# Fitting an antibody Fv to ribonuclease P protein

This site on the ribonuclease P protein component from Nitrospinota offers little continuous hydrophobic surface. A helical region carries histidine and side chains of both charges, while the nearby loops contain glycines that present mostly backbone. A binder has to replace the water around these polar groups with well-placed partners of its own.

Target sequence: MPDQSFRKHERLLHRPQFKKIMAEGRKQRVEDLCTLFYLPNGLGHHRLGIIASRKIGNAVARNRAKRKIREVFRHHKQAGPAGMDVVVVSGRNLVPLPCTKLESKLSKPLRRMK

Starting Fv: VH: QVQLQESGPGLVKPSETLSLTCTVSGFPVRANGWHWVRQAPGKGLEWLGVIYGTSHTYYNTPFTSRLTISVDTSKNQFSLKLSSVTAADTAVYYCARLDPINGTHWGQGTLVTVSS VL: EIVLTQSPDFQSVTPKEKVTITCRASQSVWEILHWYQQKPDQSPKLLIKHASELVSGIPSRFSGSGSGTDFTLTINSLEAEDAATYYCQQTFLLPLTFGQGTKLEIK

Folding the sequences together gives this model.
Amino acid sequence: MPDQSFRKHERLLHRPQFKKIMAEGRKQRVEDLCTLFYLPNGLGHHRLGIIASRKIGNAVARNRAKRKIREVFRHHKQAGPAGMDVVVVSGRNLVPLPCTKLESKLSKPLRRMK
Amino acid sequence: QVQLQESGPGLVKPSETLSLTCTVSGFPVRANGWHWVRQAPGKGLEWLGVIYGTSHTYYNTPFTSRLTISVDTSKNQFSLKLSSVTAADTAVYYCARLDPINGTHWGQGTLVTVSS
Amino acid sequence: EIVLTQSPDFQSVTPKEKVTITCRASQSVWEILHWYQQKPDQSPKLLIKHASELVSGIPSRFSGSGSGTDFTLTINSLEAEDAATYYCQQTFLLPLTFGQGTKLEIK
């Protein structure tokens, strides 16, 4: 059975990783919900980093945004070419969006990362 | 299971282009990152570059002007071209999948000698 | 580029003894460092992933430790079949890099 939790090594946690992806990666805006930055990592699995700044809300709002993004990404671990480092920069309008709606908005962008 | 096999000429003349192909069995080539690594006789492993999907490449700095990695999805293959070779490019060349989470897989390696 | 420097370059060891090989990274790679074994005329084989996680099927006499810039591969009781060259490798950032290798021989 596939592991549905987000593994430690599938996370981007460190500033040099974020800097490289945002400087060298491709950028894709998803409506007014979020912006994706992505770069091949040379591995056979994705790694996900999330930026949810104070601009989108308080700590509760930021944690909700992160949880929803992780949930959507978990369901798409096998979608598209495996082996992207992805940074998701959350927008304010992502916070109130139900997880199922967020997933419908992100599924095509995640499948088509080039 | 995933298997990788290098093929191509074992002898290449100086100044010409070294060309190798890796045939992937048991996994779609478009669905992963695929690497070339070489090892000169008696020396260590040297990472050359990676292709991800069909067109995203990243080459090690010394090779950026000479190296091309490409994918042929219809044959489930990826390939290496290294231009303007010299004796310093004599090495065993490996194709590989380098994924610590989902598994690592290496070809058997093929010796390419650069000589007149 | 992240340079990985191994020590020693070569070690001749007696069976059943403990062997320690080190790898130092030029900048922190946290725990995103792996160890390979390569026997003559063979492809490399992954032993340890993410500094300390033993790969399935690898004998328990192999272990790894460290984080940041300093890493160690340990063979607790050397067997004759462990004569090989050992490489560390990082996958923290592209380009991927390997250490220069440590050759172990049996006395």

All structures and binding outcomes here are computed predictions, not measurements. The prefixes H: and L: mark the binder's heavy and light chains, and unprefixed residues belong to the target. Numbering is sequential along each chain and follows no antibody scheme.

The starting design is the first running best. It has no reliably predicted position on the target, so its contacts are unknown.

## Round 1: H:R30K + H:D99T + L:H50Q

These mutations exchange one positive side chain for another in CDR-H1, remove an acid from CDR-H3 and replace a CDR-L2 histidine with an amide. With all three, the binder is expected to bind less tightly. No dependable pose emerges to show which is responsible, and the set is dropped.

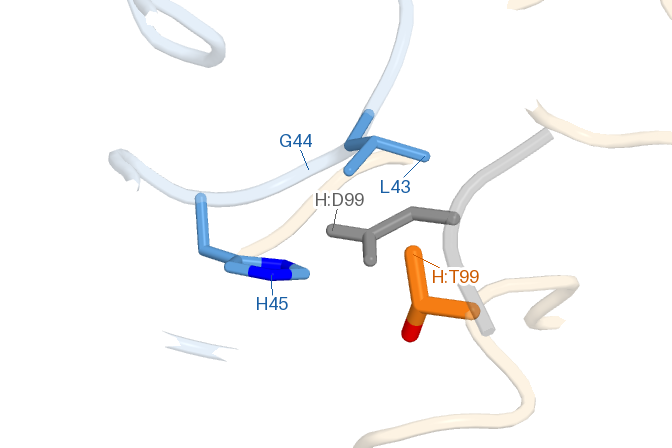
H:D99T near target L43, G44 and H45, with the old side chain gray, the new one orange and the target residues blue. In every panel, a dashed line is a polar contact in that particular model; a bond that most other predictions lack is treated as absent in the text.

## Round 2: H:Y52T + H:L98V + L:L93Y

Smaller, beta-branched residues enter CDR-H2 and CDR-H3, while CDR-L3 gains an aromatic ring. When these mutations are applied, predicted contact with the target should weaken. The modelled complex is too uncertain to separate their effects, and the start remains the running best.

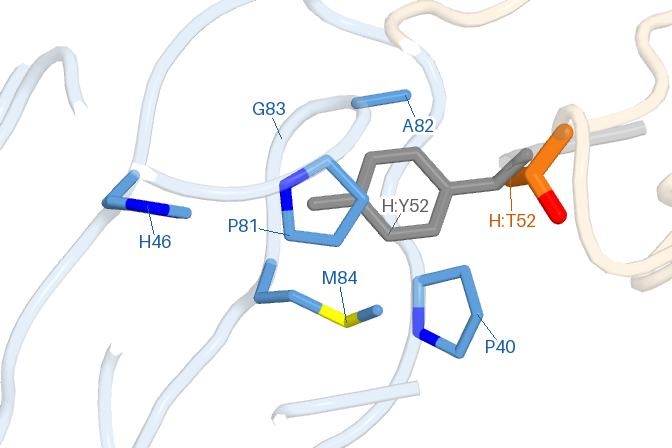
H:Y52T with target P40, H46 and P81 through M84.

## Round 3: L:I32D

A hydrophobic residue in CDR-L1 becomes a short acid. Following L:I32D, the target is predicted to be bound worse than by the running best. A carboxylate is costly to bury without a partner, but there is no trustworthy pose to show whether that happens here. Isoleucine stays.

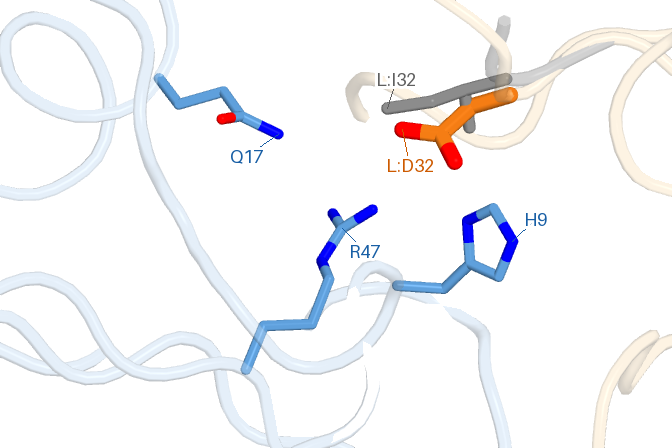
L:I32D with target H9, Q17 and R47.

## Round 4: H:Y58Q + H:D99H + L:H50Q

Glutamines replace rings in CDR-H2 and CDR-L2, and histidine replaces the CDR-H3 aspartate. With these changes, the binder is expected to bind less tightly, and none is kept. Its placement remains unresolved. As in round 1, H:D99 and L:H50 change together, so neither can be singled out.

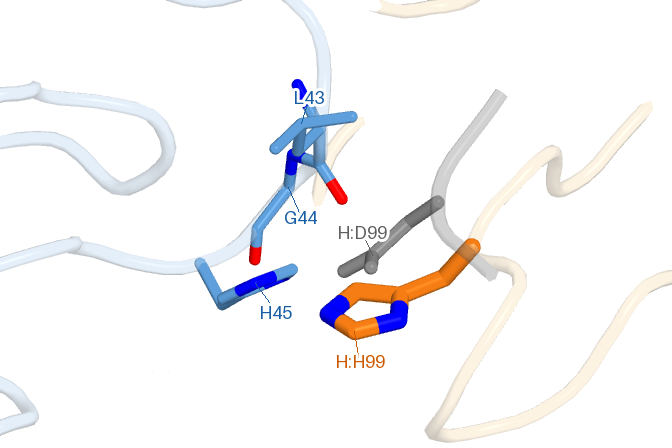
H:D99H with target L43, G44 and H45.

## Round 5: H:Y58R

The same CDR-H2 tyrosine now changes alone, to a flexible, positive arginine. When H:Y58R is applied, modelled binding weakens. Added positive charge may be unwelcome on such a basic target, although no contacts are available to support that inference. The running best is unchanged.

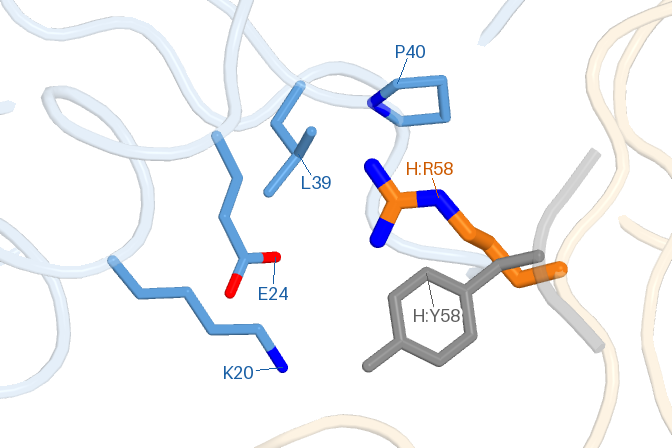
H:Y58R with target K20, E24, L39 and P40.

## Round 6: H:N32S + H:G33I + H:D99I

CDR-H1 receives a shorter polar residue and a bulky replacement for glycine, while the CDR-H3 acid turns hydrophobic. Following these mutations, the target is predicted to be bound worse than by the running best, so they are discarded. Crowding or lost polar groups could contribute, but the uncertain pose cannot distinguish them.

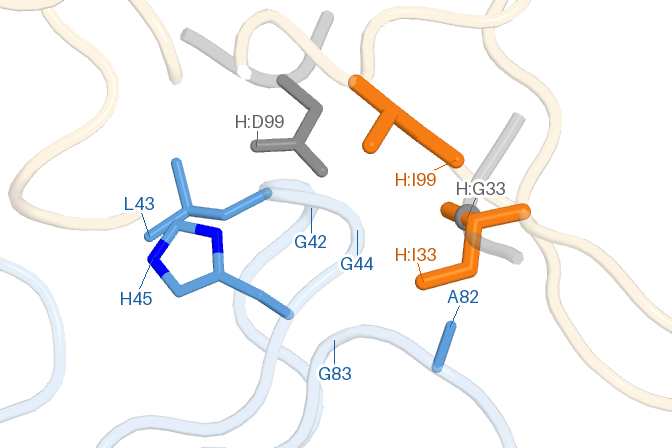
H:D99I + H:G33I with target G42 through H45, A82 and G83.

## Round 7: L:T91W

A small threonine in CDR-L3 becomes the largest aromatic residue. With L:T91W, the binder is expected to bind less tightly. The position may lack room for an indole ring, though no reliable structure shows a clash. Threonine is retained.

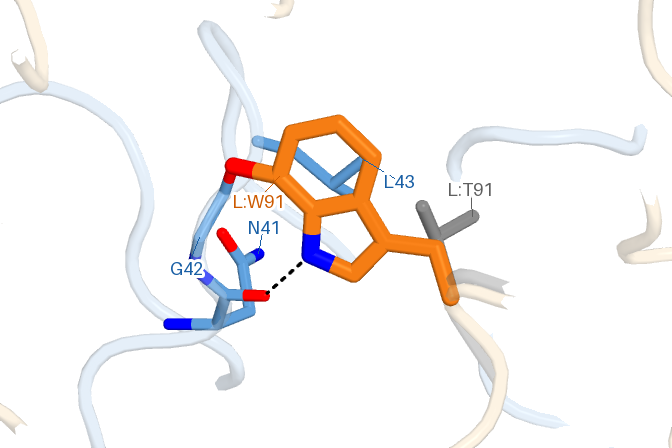
L:T91W with target N41, G42 and L43.

## Round 8: H:D99N

Asparagine keeps roughly the shape of the CDR-H3 aspartate but removes its charge and turns an acceptor oxygen into a donor group. When H:D99N is applied, predicted contact with the target should weaken, so aspartate stays.

The pose is again undetermined. Threonine, histidine and isoleucine at this position all belong to weaker combinations, and this isolated change suggests that the carboxylate itself matters.

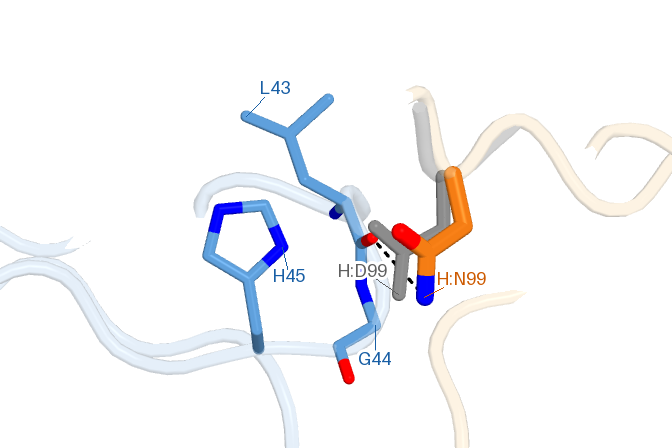
H:D99N with target L43, G44 and H45.

## Round 9: H:H56W

A CDR-H2 histidine, whose contacts are unknown, becomes a larger and more hydrophobic tryptophan. Following H:H56W, the target is predicted to be bound better than by the running best, and the mutation is carried forward.

The complex now has a definite pose, with H:W56 resting against R26, L39, P40 and K114. A broad indole can cover leucine and proline as well as the aliphatic stems of basic side chains, which plausibly helps fix the Fv in place.

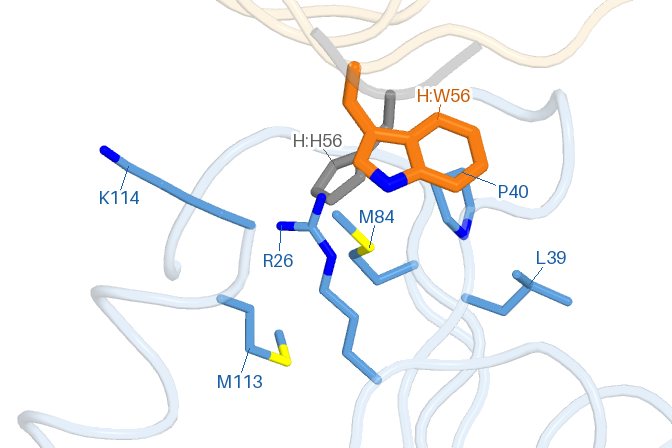
H:H56W with target R26, L39, P40, M84, M113 and K114.

## Round 10: L:L94E

In CDR-L3, L:L94 lies against N41 and hydrogen-bonds to K20 through its own backbone. With glutamate here, the binder is expected to bind far less tightly.

The defined pose disappears. An acid near K20 might look complementary, but the likely costs are lost leucine packing and a charge in a partly buried spot. Leucine stays.

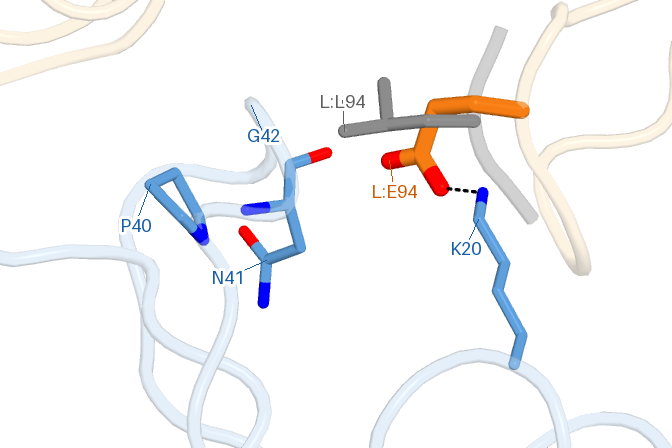
L:L94E with target K20, P40, N41 and G42.

## Round 11: H:Y52L + H:G53E + L:Q27W

H:Y52 packs against P40, G42, A82 and G83, and hydrogen-bonds to the N41 side chain and the backbone of N41, G42, L43 and G83. H:G53 grazes P81, and L:Q27 has no consistent target partner. When the three mutations are applied, modelled binding weakens, and they are dropped.

The binder can no longer be placed reliably. Leucine cannot make side-chain hydrogen bonds and glutamate may crowd the loop, but neither effect is isolated.

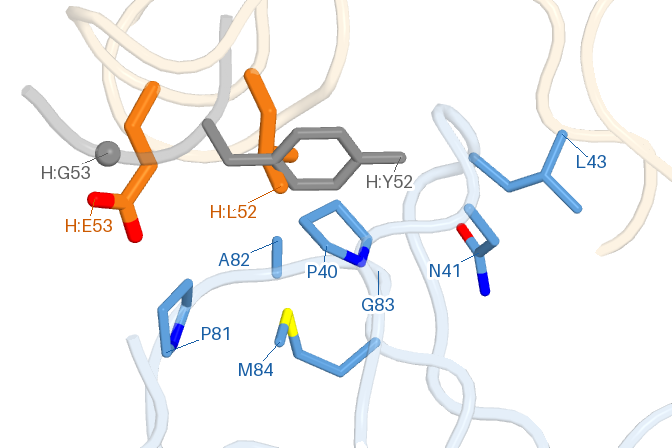
H:Y52L + H:G53E with target P40, N41, L43 and P81 through M84.

## Round 12: H:Y58F

H:Y58 hydrogen-bonds to K20, and phenylalanine removes only its hydroxyl. Following H:Y58F, the target is predicted to be bound worse than by the running best.

The pose becomes uncertain, suggesting that this particular arrangement of the interface leans on the bond to K20. The mutation is not kept.

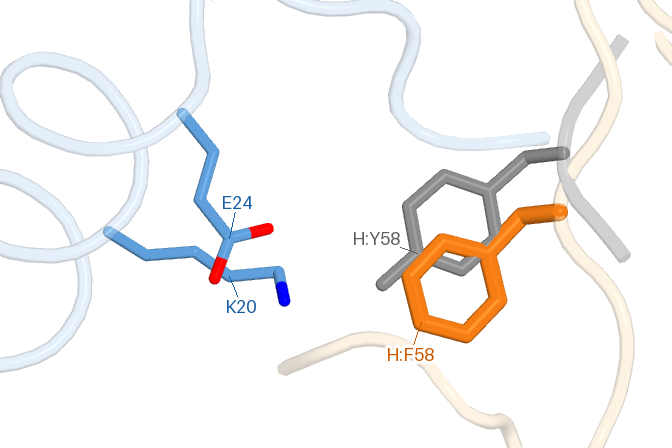
H:Y58F with target K20 and E24.

## Round 13: H:Y52Q

Glutamine replaces the tyrosine that packs and hydrogen-bonds across the P40–L43 and A82–G83 segments. With H:Y52Q, the binder is expected to bind far more tightly, and this becomes the running best.

H:Q52 still packs against P40 and G83, and it hydrogen-bonds to the backbone of G42, A82 and G83. Its slim amide can both donate and accept, which probably suits these loops better than a rigid ring does. Elsewhere, the L:F92 backbone gains a bond to Q17, while the bonds from H:D99 to G44 and from L:L94 to K20 are lost. Part of the gain may therefore come from the whole Fv settling differently.

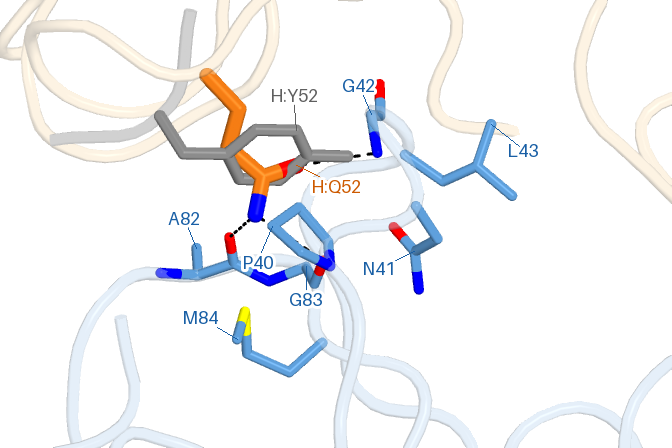
H:Y52Q with target P40 through L43 and A82 through M84.

## Round 14: L:I32D

The mutation from round 3 returns in a background where L:I32 only brushes Q17. When it is applied, predicted binding should persist about unchanged.

L:D32 makes marginal contact with Q17 and R47, and neighbouring L:E31 gains a salt bridge to K8. The aspartate itself forms no salt bridge, so any attraction may merely offset its desolvation. Isoleucine stays, and the contrast with round 3 shows that a mutation's effect depends on its background.

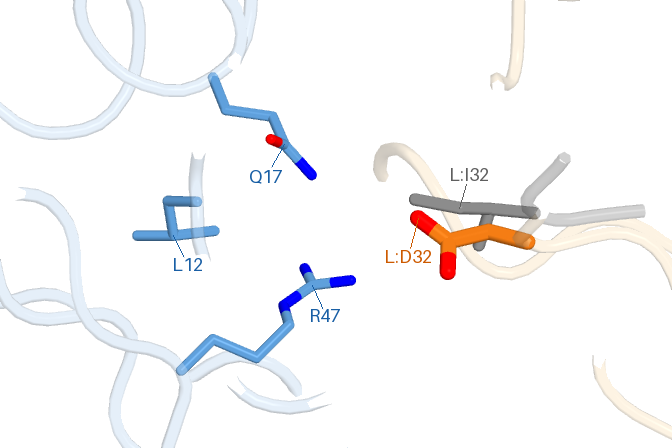
L:I32D with target L12, Q17 and R47.

## Round 15: H:Y58A + H:I101H + L:E31L

By now H:Y58 scarcely reaches K20. H:I101 in CDR-H3 packs against H9 and H45, and L:E31 lies against H9. Following these mutations, the target is predicted to be bound better than by the running best, and all three are carried forward.

H:A58 has no regular target contact, and L:L31 keeps the packing against H9. H:H101 hydrogen-bonds to E10 and packs against E10 and H45. H:D99 regains its bond to the G44 backbone and L:H50 meets E10, although acidic L:E53 also comes close to that glutamate.

A polar partner for E10 is a plausible benefit, but no single mutation can be credited. The tyrosine may be more dispensable than in round 12 because its bond to K20 is already gone.

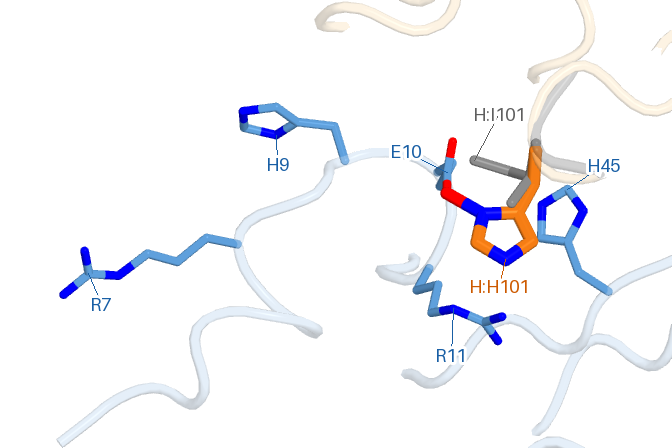
H:I101H with target R7, H9, E10, R11 and H45.

## Round 16: H:H101I + L:W30G + L:L31E

Two mutations revert the residues just placed against E10, H45 and H9. The other removes the CDR-L1 tryptophan that hydrogen-bonds to H14 and covers H14 and P16. With this set, the binder is expected to bind about as tightly, and the running best stands.

H:I101 packs against H9, E10 and H45, L:G30 hardly reaches H14, and L:E31 forms a salt bridge with K8. The H:D99 bond to G44 and the L:H50 packing against E10 disappear, as does the close approach of L:E53 to E10. Meanwhile, L:L93 meets K20 and L:L94 meets N41. These gains and losses appear to cancel.

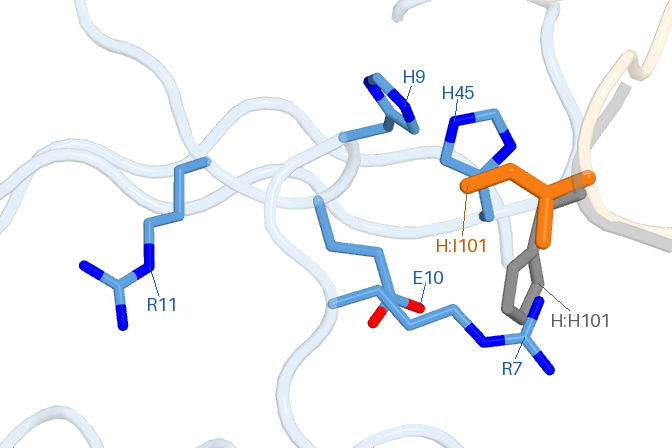
H:H101I with target R7, H9, E10, R11 and H45.

## Round 17: L:L31V

L:L31, which rests against H9, becomes a shorter, beta-branched valine. When L:L31V is applied, predicted contact with the target should weaken, so leucine stays.

L:V31 packs against K8 instead, as L:W30 now also does. H:H101 leaves E10 and H45 to pack and hydrogen-bond with H9. Valine seems to shift the way this target segment sits, disturbing contacts made by the other chain.

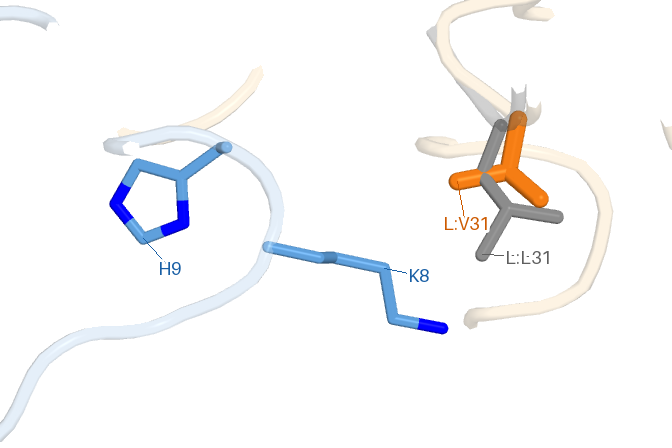
L:L31V with target K8 and H9.

## The resulting design

The best design overall is that of round 15, carrying H:Y52Q + H:H56W + H:Y58A + H:I101H + L:E31L. It is predicted to bind far better than the start, with moderate confidence in the modelled interface.

Final Fv: VH: QVQLQESGPGLVKPSETLSLTCTVSGFPVRANGWHWVRQAPGKGLEWLGVIQGTSWTAYNTPFTSRLTISVDTSKNQFSLKLSSVTAADTAVYYCARLDPHNGTHWGQGTLVTVSS VL: EIVLTQSPDFQSVTPKEKVTITCRASQSVWLILHWYQQKPDQSPKLLIKHASELVSGIPSRFSGSGSGTDFTLTINSLEAEDAATYYCQQTFLLPLTFGQGTKLEIK

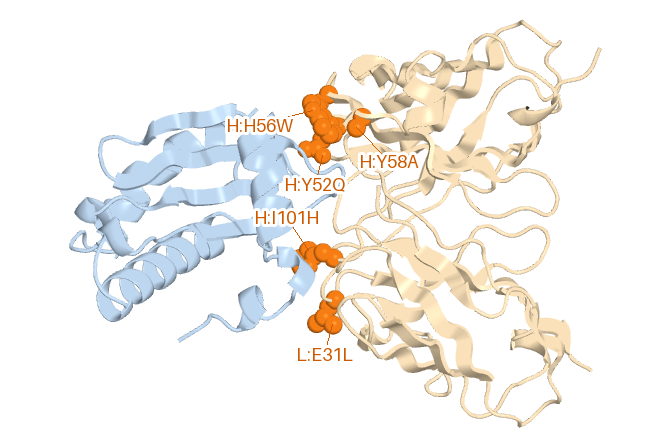
The whole final complex, with the target pale blue, the binder pale orange and the side chains that differ from the start as orange spheres.

## What this target wants from a binder

The predictions favor compact polar side chains facing the target's loop backbone, with aromatic packing alongside. The clearest evidence is for glutamine at H:52, bonding to G42, A82 and G83, and tryptophan at H:56, covering P40. Aspartate is preferred at H:99, where it engages G44 and H45. H:N32, H:H35 and H:N102 also bond to this backbone, though none is tested alone.

The helical side appears to accept more than one solution. H:H101 against E10, L:L31 against H9 and L:W30 over H14 and P16 do about as well as isoleucine, glutamate and glycine at those positions together. In CDR-L3, a small threonine at L:91 fits against L43, while L:F92 covers H14, P16 and Q17.

The predictions disfavor an acid at L:94 most strongly, and also tryptophan at L:91, valine at L:31 and loss of the H:99 carboxylate. Aspartate at L:32 offers no gain. At H:58, they favor keeping tyrosine while it bonds to K20, and tolerate alanine in a combination where that bond is already absent.